# Nanobody design against a lactococcin 972 family bacteriocin

The target is a lactococcin 972 family bacteriocin from Eubacteriales.

Target sequence: MNLKKIGAILTIGGMVISGSYATLSYADNEIGHGSEIITEQVTRKITSGNYDGGYWIRGKSDSNKVVSKYKHYTASKWRASTTNGTGSYHDGGWKTPDKNDNRSLSVSEKLTWTSSGVNKANYDYQK

Starting nanobody, numbered sequentially along the chain: EVQLVESGGGVVQPGGSLRLSCVASRIDYSLKFVAWYRQTPGNQRDWLATIYPEIAATYADSVKGRFTVSRDNAKNTVYLQMNSLRPEDTALYYCRDFVYDYWGQGTLVTVSS

The two are predicted to dock like this:
């Protein structure tokens, strides 16, 4: 749902801009986000597929890390990120179009998966 | 554990062609996001081409127009077709899967007159 009459204020990721609190959250055609809770799996610890016009790889690695890897096919920039049950956060950095996939795939794979709390893989993009 | 297996390397004359194949060691492992690299002694691996599930493949400038990457989903095989081969294409060629970061052992291509 698009908000009318909230001036030039746009909130992405929860930050309020300029003078007044504009919105709590909303989707915009230019910005997108996805998230998945990463649970303990016996088989197929990593899953992948097309999500929101990009390719998203997520899960728990063989070395017990929370994994998010993301590349958007057409956006101007994108990012993969992870959280674990201790509240720690890591992101693979914002990436932009590059024909060399070593430079254009955003990779977050540094946080140890934890048996308590919530482990998440995330992606973001901006068209 | 899954390993990738390259095949199709060999010796060809300049101007020749070869087709390399990349398969997974397990039949139930789907190859979707795969890239080809090559390496000469004493050098880093050079990226050549990447194939994606939905969009056109991408290529390094050094091979664009001569090399084509493709996938046969029924055979779960990724190919690298190499045309107009040159002596500088002599290298060990590798495929890589980005989902689990699996690599193959490499297949040798030698281009010599």
């Amino acid at each position: 749902m698009n908000l009318k009459k909230i001036g030039a204020i746009l909130t992405i990721g929860g930050m309020v801009i300029s003078g007044s609190y504009a919105t709590l959250s909303y989707a915009d055609n230019e910005i997108g986000h996805g998230s998945e809770i990463i649970t303990e799996q016996v088989t197929r610890k990593i899953t992948s597929g097309n999500y929101d016009g990009g390719y998203w790889i997520r899960g728990k690695s063989d070395s017990n890390k929370v994994v998010s890897k993301y590349k958007h096919y057409t956006a101007s920039k994108w990012r993969a990120s992870t959280t674990n049950g201790t509240g720690s956060y890591h992101d693979g950095g914002w990436k932009t179009p590059d024909k060399n996939d070593n430079r254009s795939l955003s990779v977050s794979e540094k946080l140890t998966w934890t048996s308590s709390g919530v482990n998440k893989a995330n992606y973001d993009y901006q068209k | 554990e899954v390993q990738l297996v390259e095949s199709g390397g060999g010796v060809v004359q300049p101007g020749g062609s070869l087709r390399l194949s990349c398969v997974a060691s397990r039949i139930d492992y789907s190859l979707k996001f795969v890239a080809w690299y090559r390496q000469t002694p004493g050098n880093q691996r050079d990226w050549l081409a990447t194939i994606y599930p939905e969009i056109a493949a991408t290529y390094a400038d050094s091979v664009k127009g001569r090399f084509t990457v493709s996938r046969d989903n029924a055979k779960n095989t990724v190919y690298l077709q190499m045309n107009s081969l040159r002596p500088e294409d002599t290298a060990l060629y590798y495929c890589r899967d980005f989902v689990y970061d699996y690599w193959g052992q490499g297949t040798l291509v030698t281009v010599s007159s």

All structures and outcomes here are computed predictions that have not been tested in the laboratory.

## Round 1: F98E

In the binder's CDR3, Phe98 rests against target Asp101 and Leu105 and makes a backbone hydrogen bond to target Lys69. The F98E variant is predicted to be far less able to bind, so the starting design remains the parent sequence. No reliable binding arrangement emerges. Glutamate probably gives up the nonpolar contact with the leucine while bringing negative charge near the aspartate.

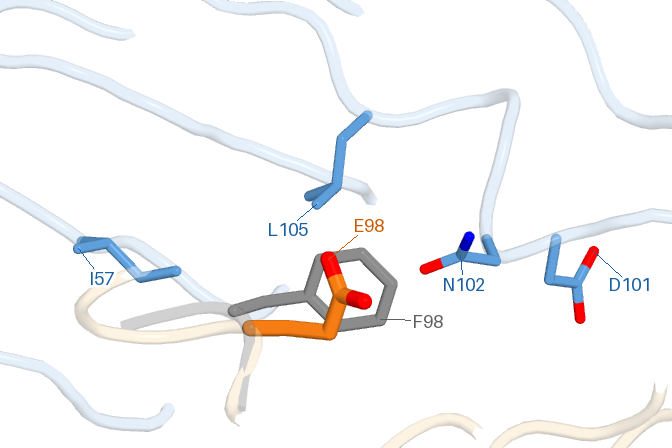
F98E, with the old side chain in gray, the new one in orange, and target Ile57, Asp101, Asn102 and Leu105 in blue. Here and below, any dashes link polar atoms that lie close in one sampled model; the discussion ignores those that don't recur across predictions.

## Round 2: Y52V+V99G

Binder Tyr52 in CDR2 touches target Lys71 and Tyr73 and hydrogen-bonds to target Asp101. Val99 in CDR3 sits against target Ile46, Ser48 and Ile57. The double mutant is expected to bind far less avidly than the parent sequence and is dropped. Its placement on the target is uncertain. Both substitutions remove packing surface, and either could be responsible.

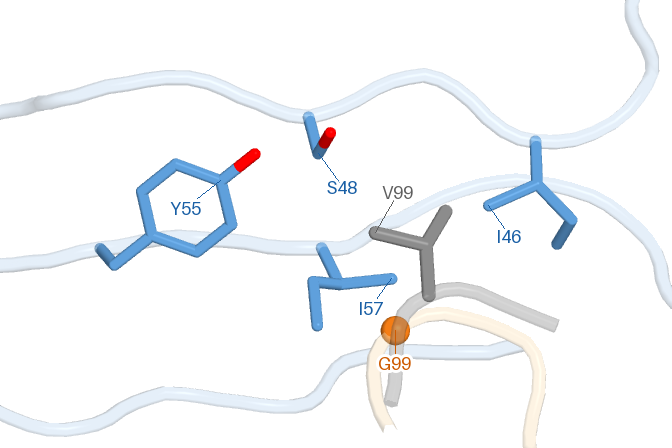
V99G laid onto the parent's pose, near target Ile46, Ser48, Tyr55 and Ile57.

## Round 3: E54G+T58Y

Within CDR2, Glu54 hydrogen-bonds to target Asn50, while Thr58 only grazes target Lys99. The prediction is a better binder, and both substitutions enter the parent sequence.

Gly54 has no lasting contact, but Tyr58 lies against target Lys71 and Asp101, and binder Pro53 gains a backbone hydrogen bond to target Asn50. Binder Tyr52 now reaches target Tyr55, and target Asp101 trades contact with binder Phe33 and Phe98 for Trp47. The new ring may fill open space, or glycine may let the loop settle. This round cannot separate the two.

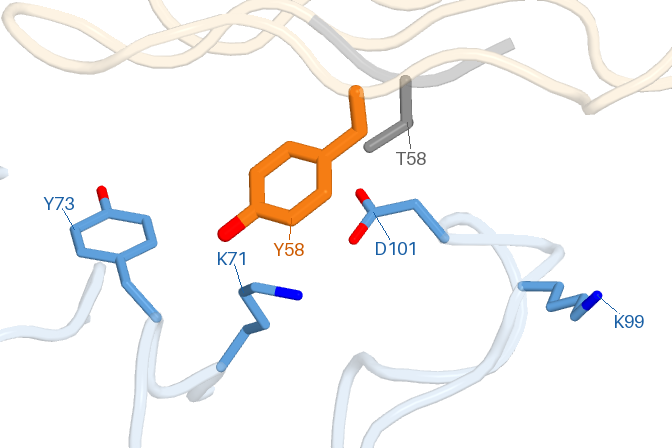
T58Y beside target Lys71, Tyr73, Lys99 and Asp101.

## Round 4: V99I

Binder Val99, which now touches target Ile46 and Ile57, is enlarged by one carbon. With V99I installed, the design is predicted to be a far inferior binder, and valine stays. Isoleucine keeps those neighbors and also reaches target Tyr55, so the contacts do not explain the loss. The site may simply fit valine's shape closely.

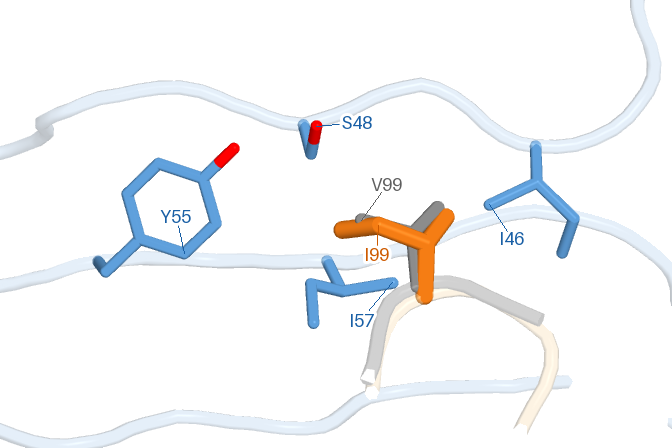
V99I among target Ile46, Ser48, Tyr55 and Ile57.

## Round 5: T50K+F98G

Thr50 in CDR2 hydrogen-bonds to target Asp101. Binder Phe98 currently touches target Asn102 and retains its backbone bond to target Lys69. The pair is expected to leave the nanobody much less able to bind and is discarded. The complex has no dependable geometry. Although lysine complements aspartate in charge, it may be too long here, and glycine removes a ring and may loosen CDR3.

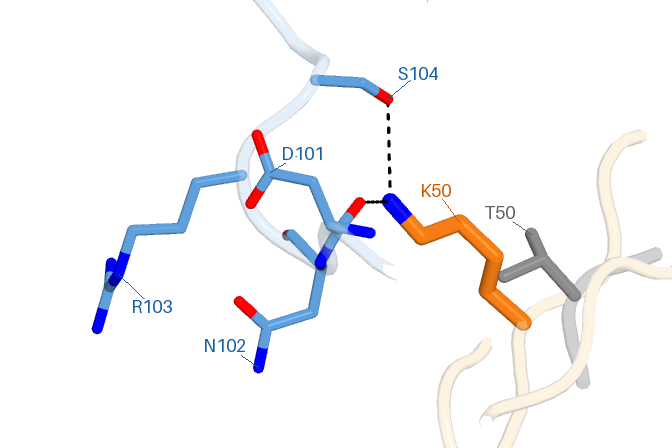
T50K near target Asp101, Asn102, Arg103 and Ser104.

## Round 6: F33V

Phe33 in CDR1 contacts target Tyr55, Ile57 and Leu105. The F33V mutant is predicted to bind more avidly than the parent sequence and replaces it. Val33 keeps only the contact with target Tyr55, and binder Thr50 loses its hydrogen bond to target Asp101. The contacts therefore do not account for the gain, though a smaller hydrophobic side chain may relieve crowding.

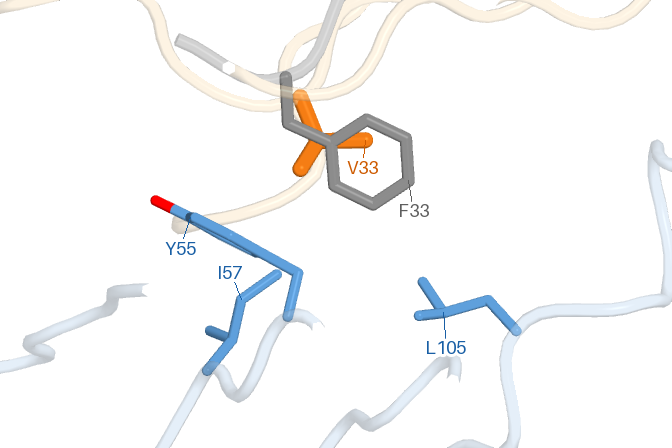
F33V facing target Tyr55, Ile57 and Leu105.

## Round 7: Y58E+Y100G

Binder Tyr58 lies against target Lys71 and Asp101. Tyr100 in CDR3 leans on target Ile46 and hydrogen-bonds to its backbone. The computed result is a much worse binder, so both tyrosines remain. Glu58 forms a salt bridge with target Lys71 and a hydrogen bond to target Ser104, while Gly100 holds no stable contact. The new polar interactions apparently cannot offset the removal of both rings.

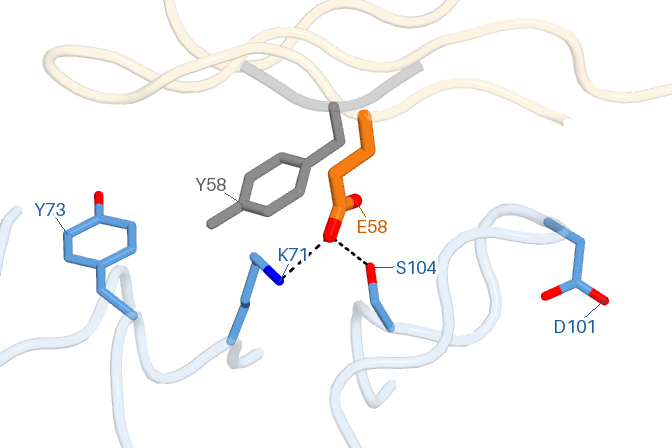
Y58E with target Lys71, Tyr73, Asp101 and Ser104.

## Round 8: I55V+A57P

Neither Ile55 nor Ala57, both in CDR2, consistently touches the target in the parent sequence. With I55V+A57P installed, the design is expected to be a superior binder and becomes the new parent.

Val55 meets target Tyr73, while Pro57 makes no persistent contact. Hydrogen bonds also return from binder Thr50 to target Asp101 and from binder Arg96 to target Asn102. Proline may steady a useful loop shape, or valine may fit better, but neither is tested alone.

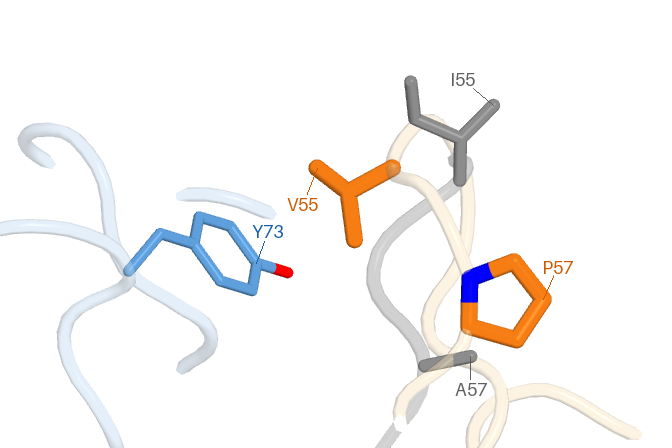
I55V+A57P shown with target Tyr73.

## Round 9: P53N+Y58H

Binder Pro53 rests on target Tyr55 and makes its backbone bond to target Asn50, while binder Tyr58 covers target Lys71 and Asp101. This variant is predicted to be far less able to bind and is set aside. Asn53 keeps the backbone bond but loses the packing, and His58 exchanges the tyrosine's packing for a hydrogen bond to target Asp101. The smaller, more polar ring may cover this patch poorly, although asparagine could also contribute.

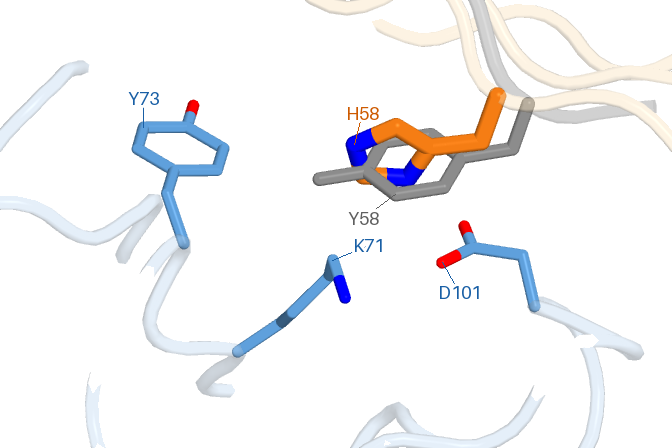
Y58H next to target Lys71, Tyr73 and Asp101.

## Round 10: P53I+Y58F

The same binder positions change again: Pro53, beside target Asn50 and Tyr55, and Tyr58, against target Lys71 and Asp101. The mutant is expected to bind about as well as the parent sequence, which is retained. Ile53 preserves proline's contacts, and Phe58 preserves tyrosine's while adding target Tyr73. This suggests that the ring at position 58 matters more than its hydroxyl.

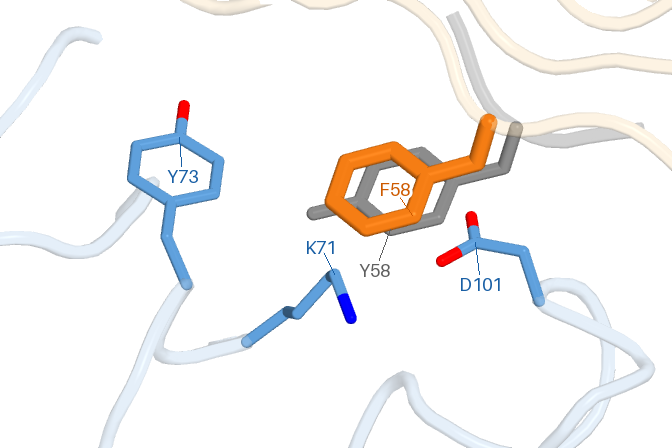
Y58F next to target Lys71, Tyr73 and Asp101.

## Round 11: P53S

Binder Pro53, which contacts target Asn50 and Tyr55, is now replaced on its own. The prediction is a roughly neutral change, and the parent keeps proline. Ser53 maintains the backbone bond to the asparagine but no longer rests on the tyrosine. That packing seems dispensable, which points toward histidine as the likelier cause in round 9.

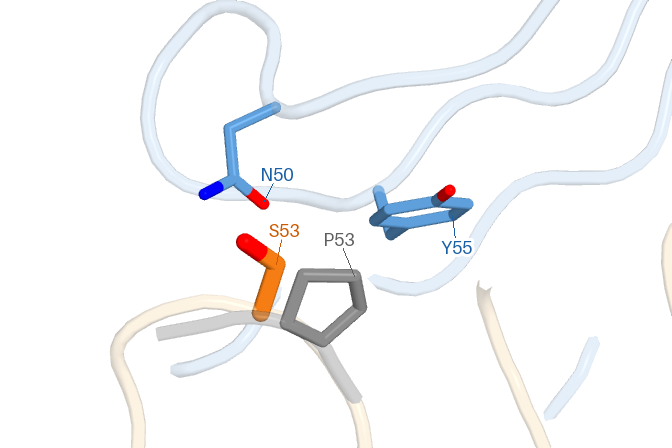
P53S alongside target Asn50 and Tyr55.

## Round 12: K32S+Y58D

Lys32 in CDR1 only brushes target Ser48 and Tyr55, whereas binder Tyr58 presses against target Lys71 and Asp101. With both substitutions installed, the modelled binder is far inferior and is not kept.

Ser32 hardly reaches the target, and Asp58 forms a salt bridge with target Lys71. Binder Thr50 loses its hold on target Asp101, and binder Tyr37 loses its packing against target Asn102. A short acidic side chain probably cannot stand in for the ring and may repel the target's aspartate.

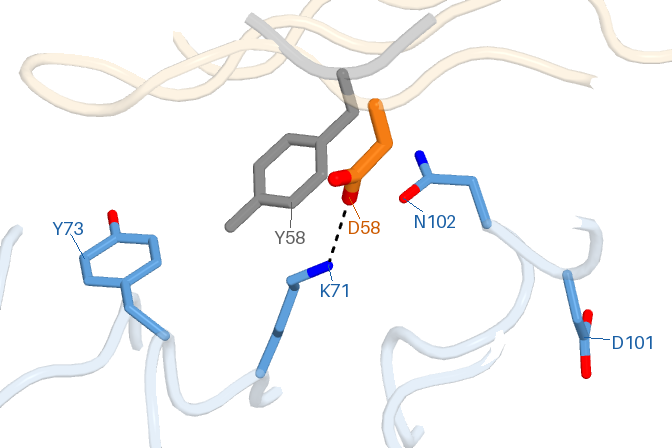
Y58D with target Lys71, Tyr73, Asp101 and Asn102.

## Round 13: Y58L+V99R

Binder Tyr58 contacts target Lys71 and Asp101. Binder Val99 sits on target Ile46 and Ile57, with a backbone hydrogen bond to target Lys69. The variant is predicted to be much less able to bind, leaving the parent unchanged.

The nanobody shifts on the target. Leu58 loses target Lys71, while Arg99 keeps valine's contacts and adds target Ser48. A long, charged side chain likely suits the isoleucines poorly, and leucine lacks a flat ring, so either may be at fault.

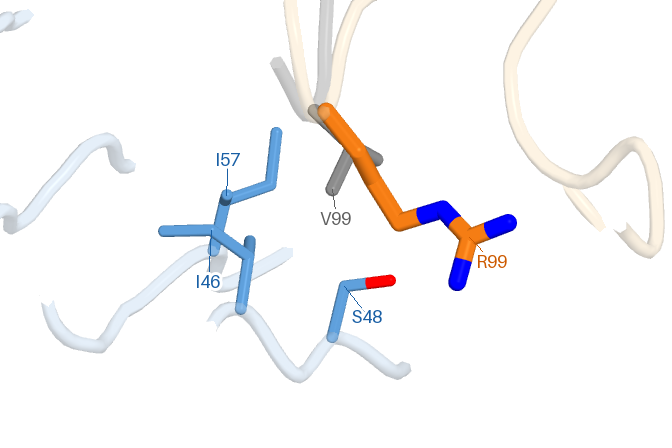
V99R near target Ile46, Ser48 and Ile57.

## Round 14: Y52N+V99Q

Binder Tyr52 nestles among target Tyr55, Lys71 and Tyr73 and hydrogen-bonds to target Asp101, while binder Val99 touches target Ile46 and Ile57. The mutant is expected to bind far less avidly than the parent sequence and is rejected. No clear docking position is found. Polar amides are plausibly poor replacements for the aromatic and aliphatic surfaces at these sites.

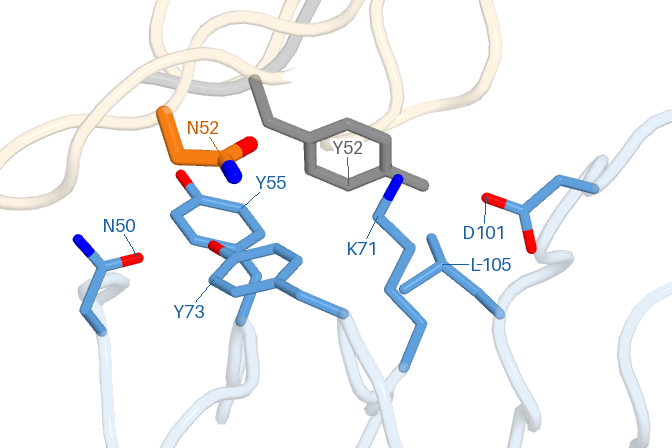
Y52N amid target Asn50, Tyr55, Lys71, Tyr73, Asp101 and Leu105.

## Round 15: Y52V+F98I

Binder Tyr52 spans target Tyr55, Lys71, Tyr73 and Asp101, and binder Phe98 now rests on target Leu105, with its backbone bond to target Lys69. The prediction is a much worse binder, so the parent stands. The variant cannot be placed reliably. Both replacements are hydrophobic, suggesting that ring shape, size or the tyrosine's hydrogen bond matters beyond hydrophobicity alone.

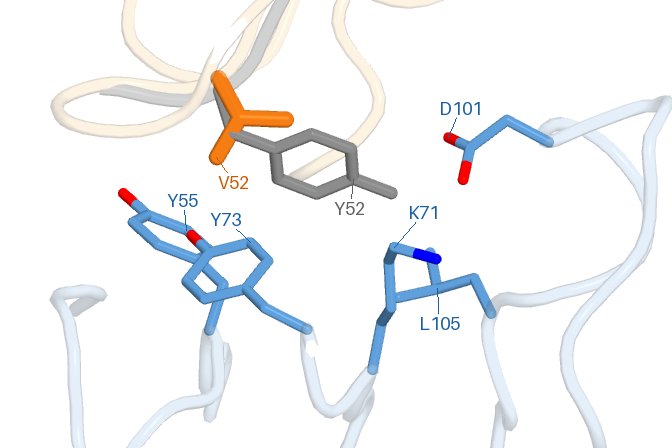
Y52V overlaid on the parent's pose, with target Tyr55, Lys71, Tyr73, Asp101 and Leu105.

## Round 16: V33F+F98D

Binder Val33, touching target Tyr55, reverts to phenylalanine, and binder Phe98, against target Leu105, becomes aspartate. With these installed, the design is expected to be a far inferior binder and is dropped. Its binding mode is unresolved. The reversion undoes the favorable substitution of round 6, and aspartate probably shares the difficulty of glutamate in round 1.

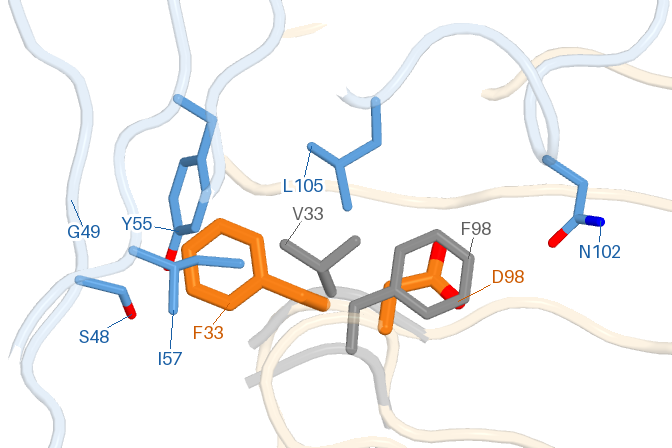
V33F+F98D overlaid on the parent's pose, with target Ser48, Gly49, Tyr55, Ile57, Asn102 and Leu105.

## Round 17: Y59D+Y102W

Tyr59 in CDR2 makes only glancing contact with target Lys99, as does Tyr102 in CDR3 with target Asp62. The variant is predicted to be about as able to bind as the parent sequence, which stays in place. Asp59 still just skims the lysine, and Trp102 has no sustained contact. Both positions seem too peripheral for these changes to matter much.

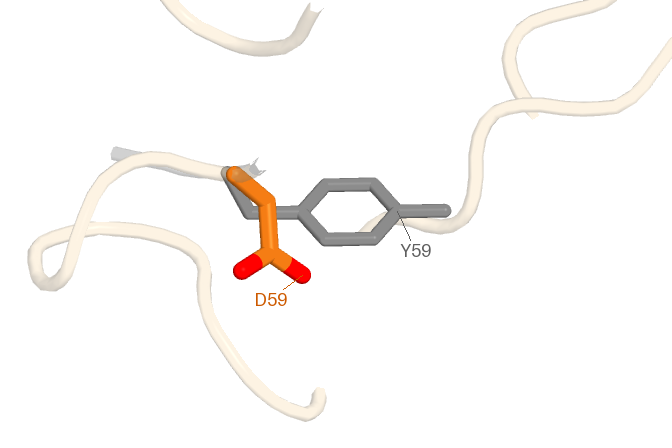
Y59D, with no target residue near enough to be drawn.

## The final design

The best design comes from round 8 and carries F33V+E54G+I55V+A57P+T58Y. It is predicted to bind far better than the starting nanobody, and its interface is modelled with confidence.

Final sequence: EVQLVESGGGVVQPGGSLRLSCVASRIDYSLKVVAWYRQTPGNQRDWLATIYPGVAPYYADSVKGRFTVSRDNAKNTVYLQMNSLRPEDTALYYCRDFVYDYWGQGTLVTVSS

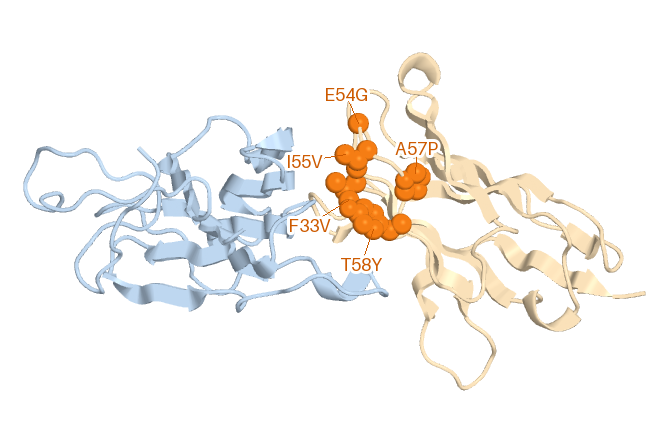
The whole final complex, with the target in pale blue, the binder in pale orange and side chains that differ from the start as orange spheres.

## What the target wants from a binder

The predictions favor aromatic rings at binder positions 52 and 58, facing target Lys71, Tyr73 and Asp101. Tyrosine suits position 52, and tyrosine or phenylalanine suits 58, though all evidence for both comes from paired substitutions. Nearby, binder Thr50 hydrogen-bonds to target Asp101. Binder Tyr37, Trp47, Asp61 and Arg96 engage the target stretch from Lys99 to Asn102, but are never varied.

Against target Ile46, Tyr55, Ile57 and Leu105, the predictions favor closely fitted side chains: valine over phenylalanine at binder position 33, phenylalanine at 98, valine at 99 and probably tyrosine at 100. Binder positions 53, 59 and 102 appear more tolerant, and the favored CDR2 also includes Gly54, Val55 and Pro57.

The predictions disfavor acidic residues at binder positions 58 and 98, removal of the central rings, and even a small enlargement of Val99. A new salt bridge or an extra contact is not in itself a sign of stronger predicted binding.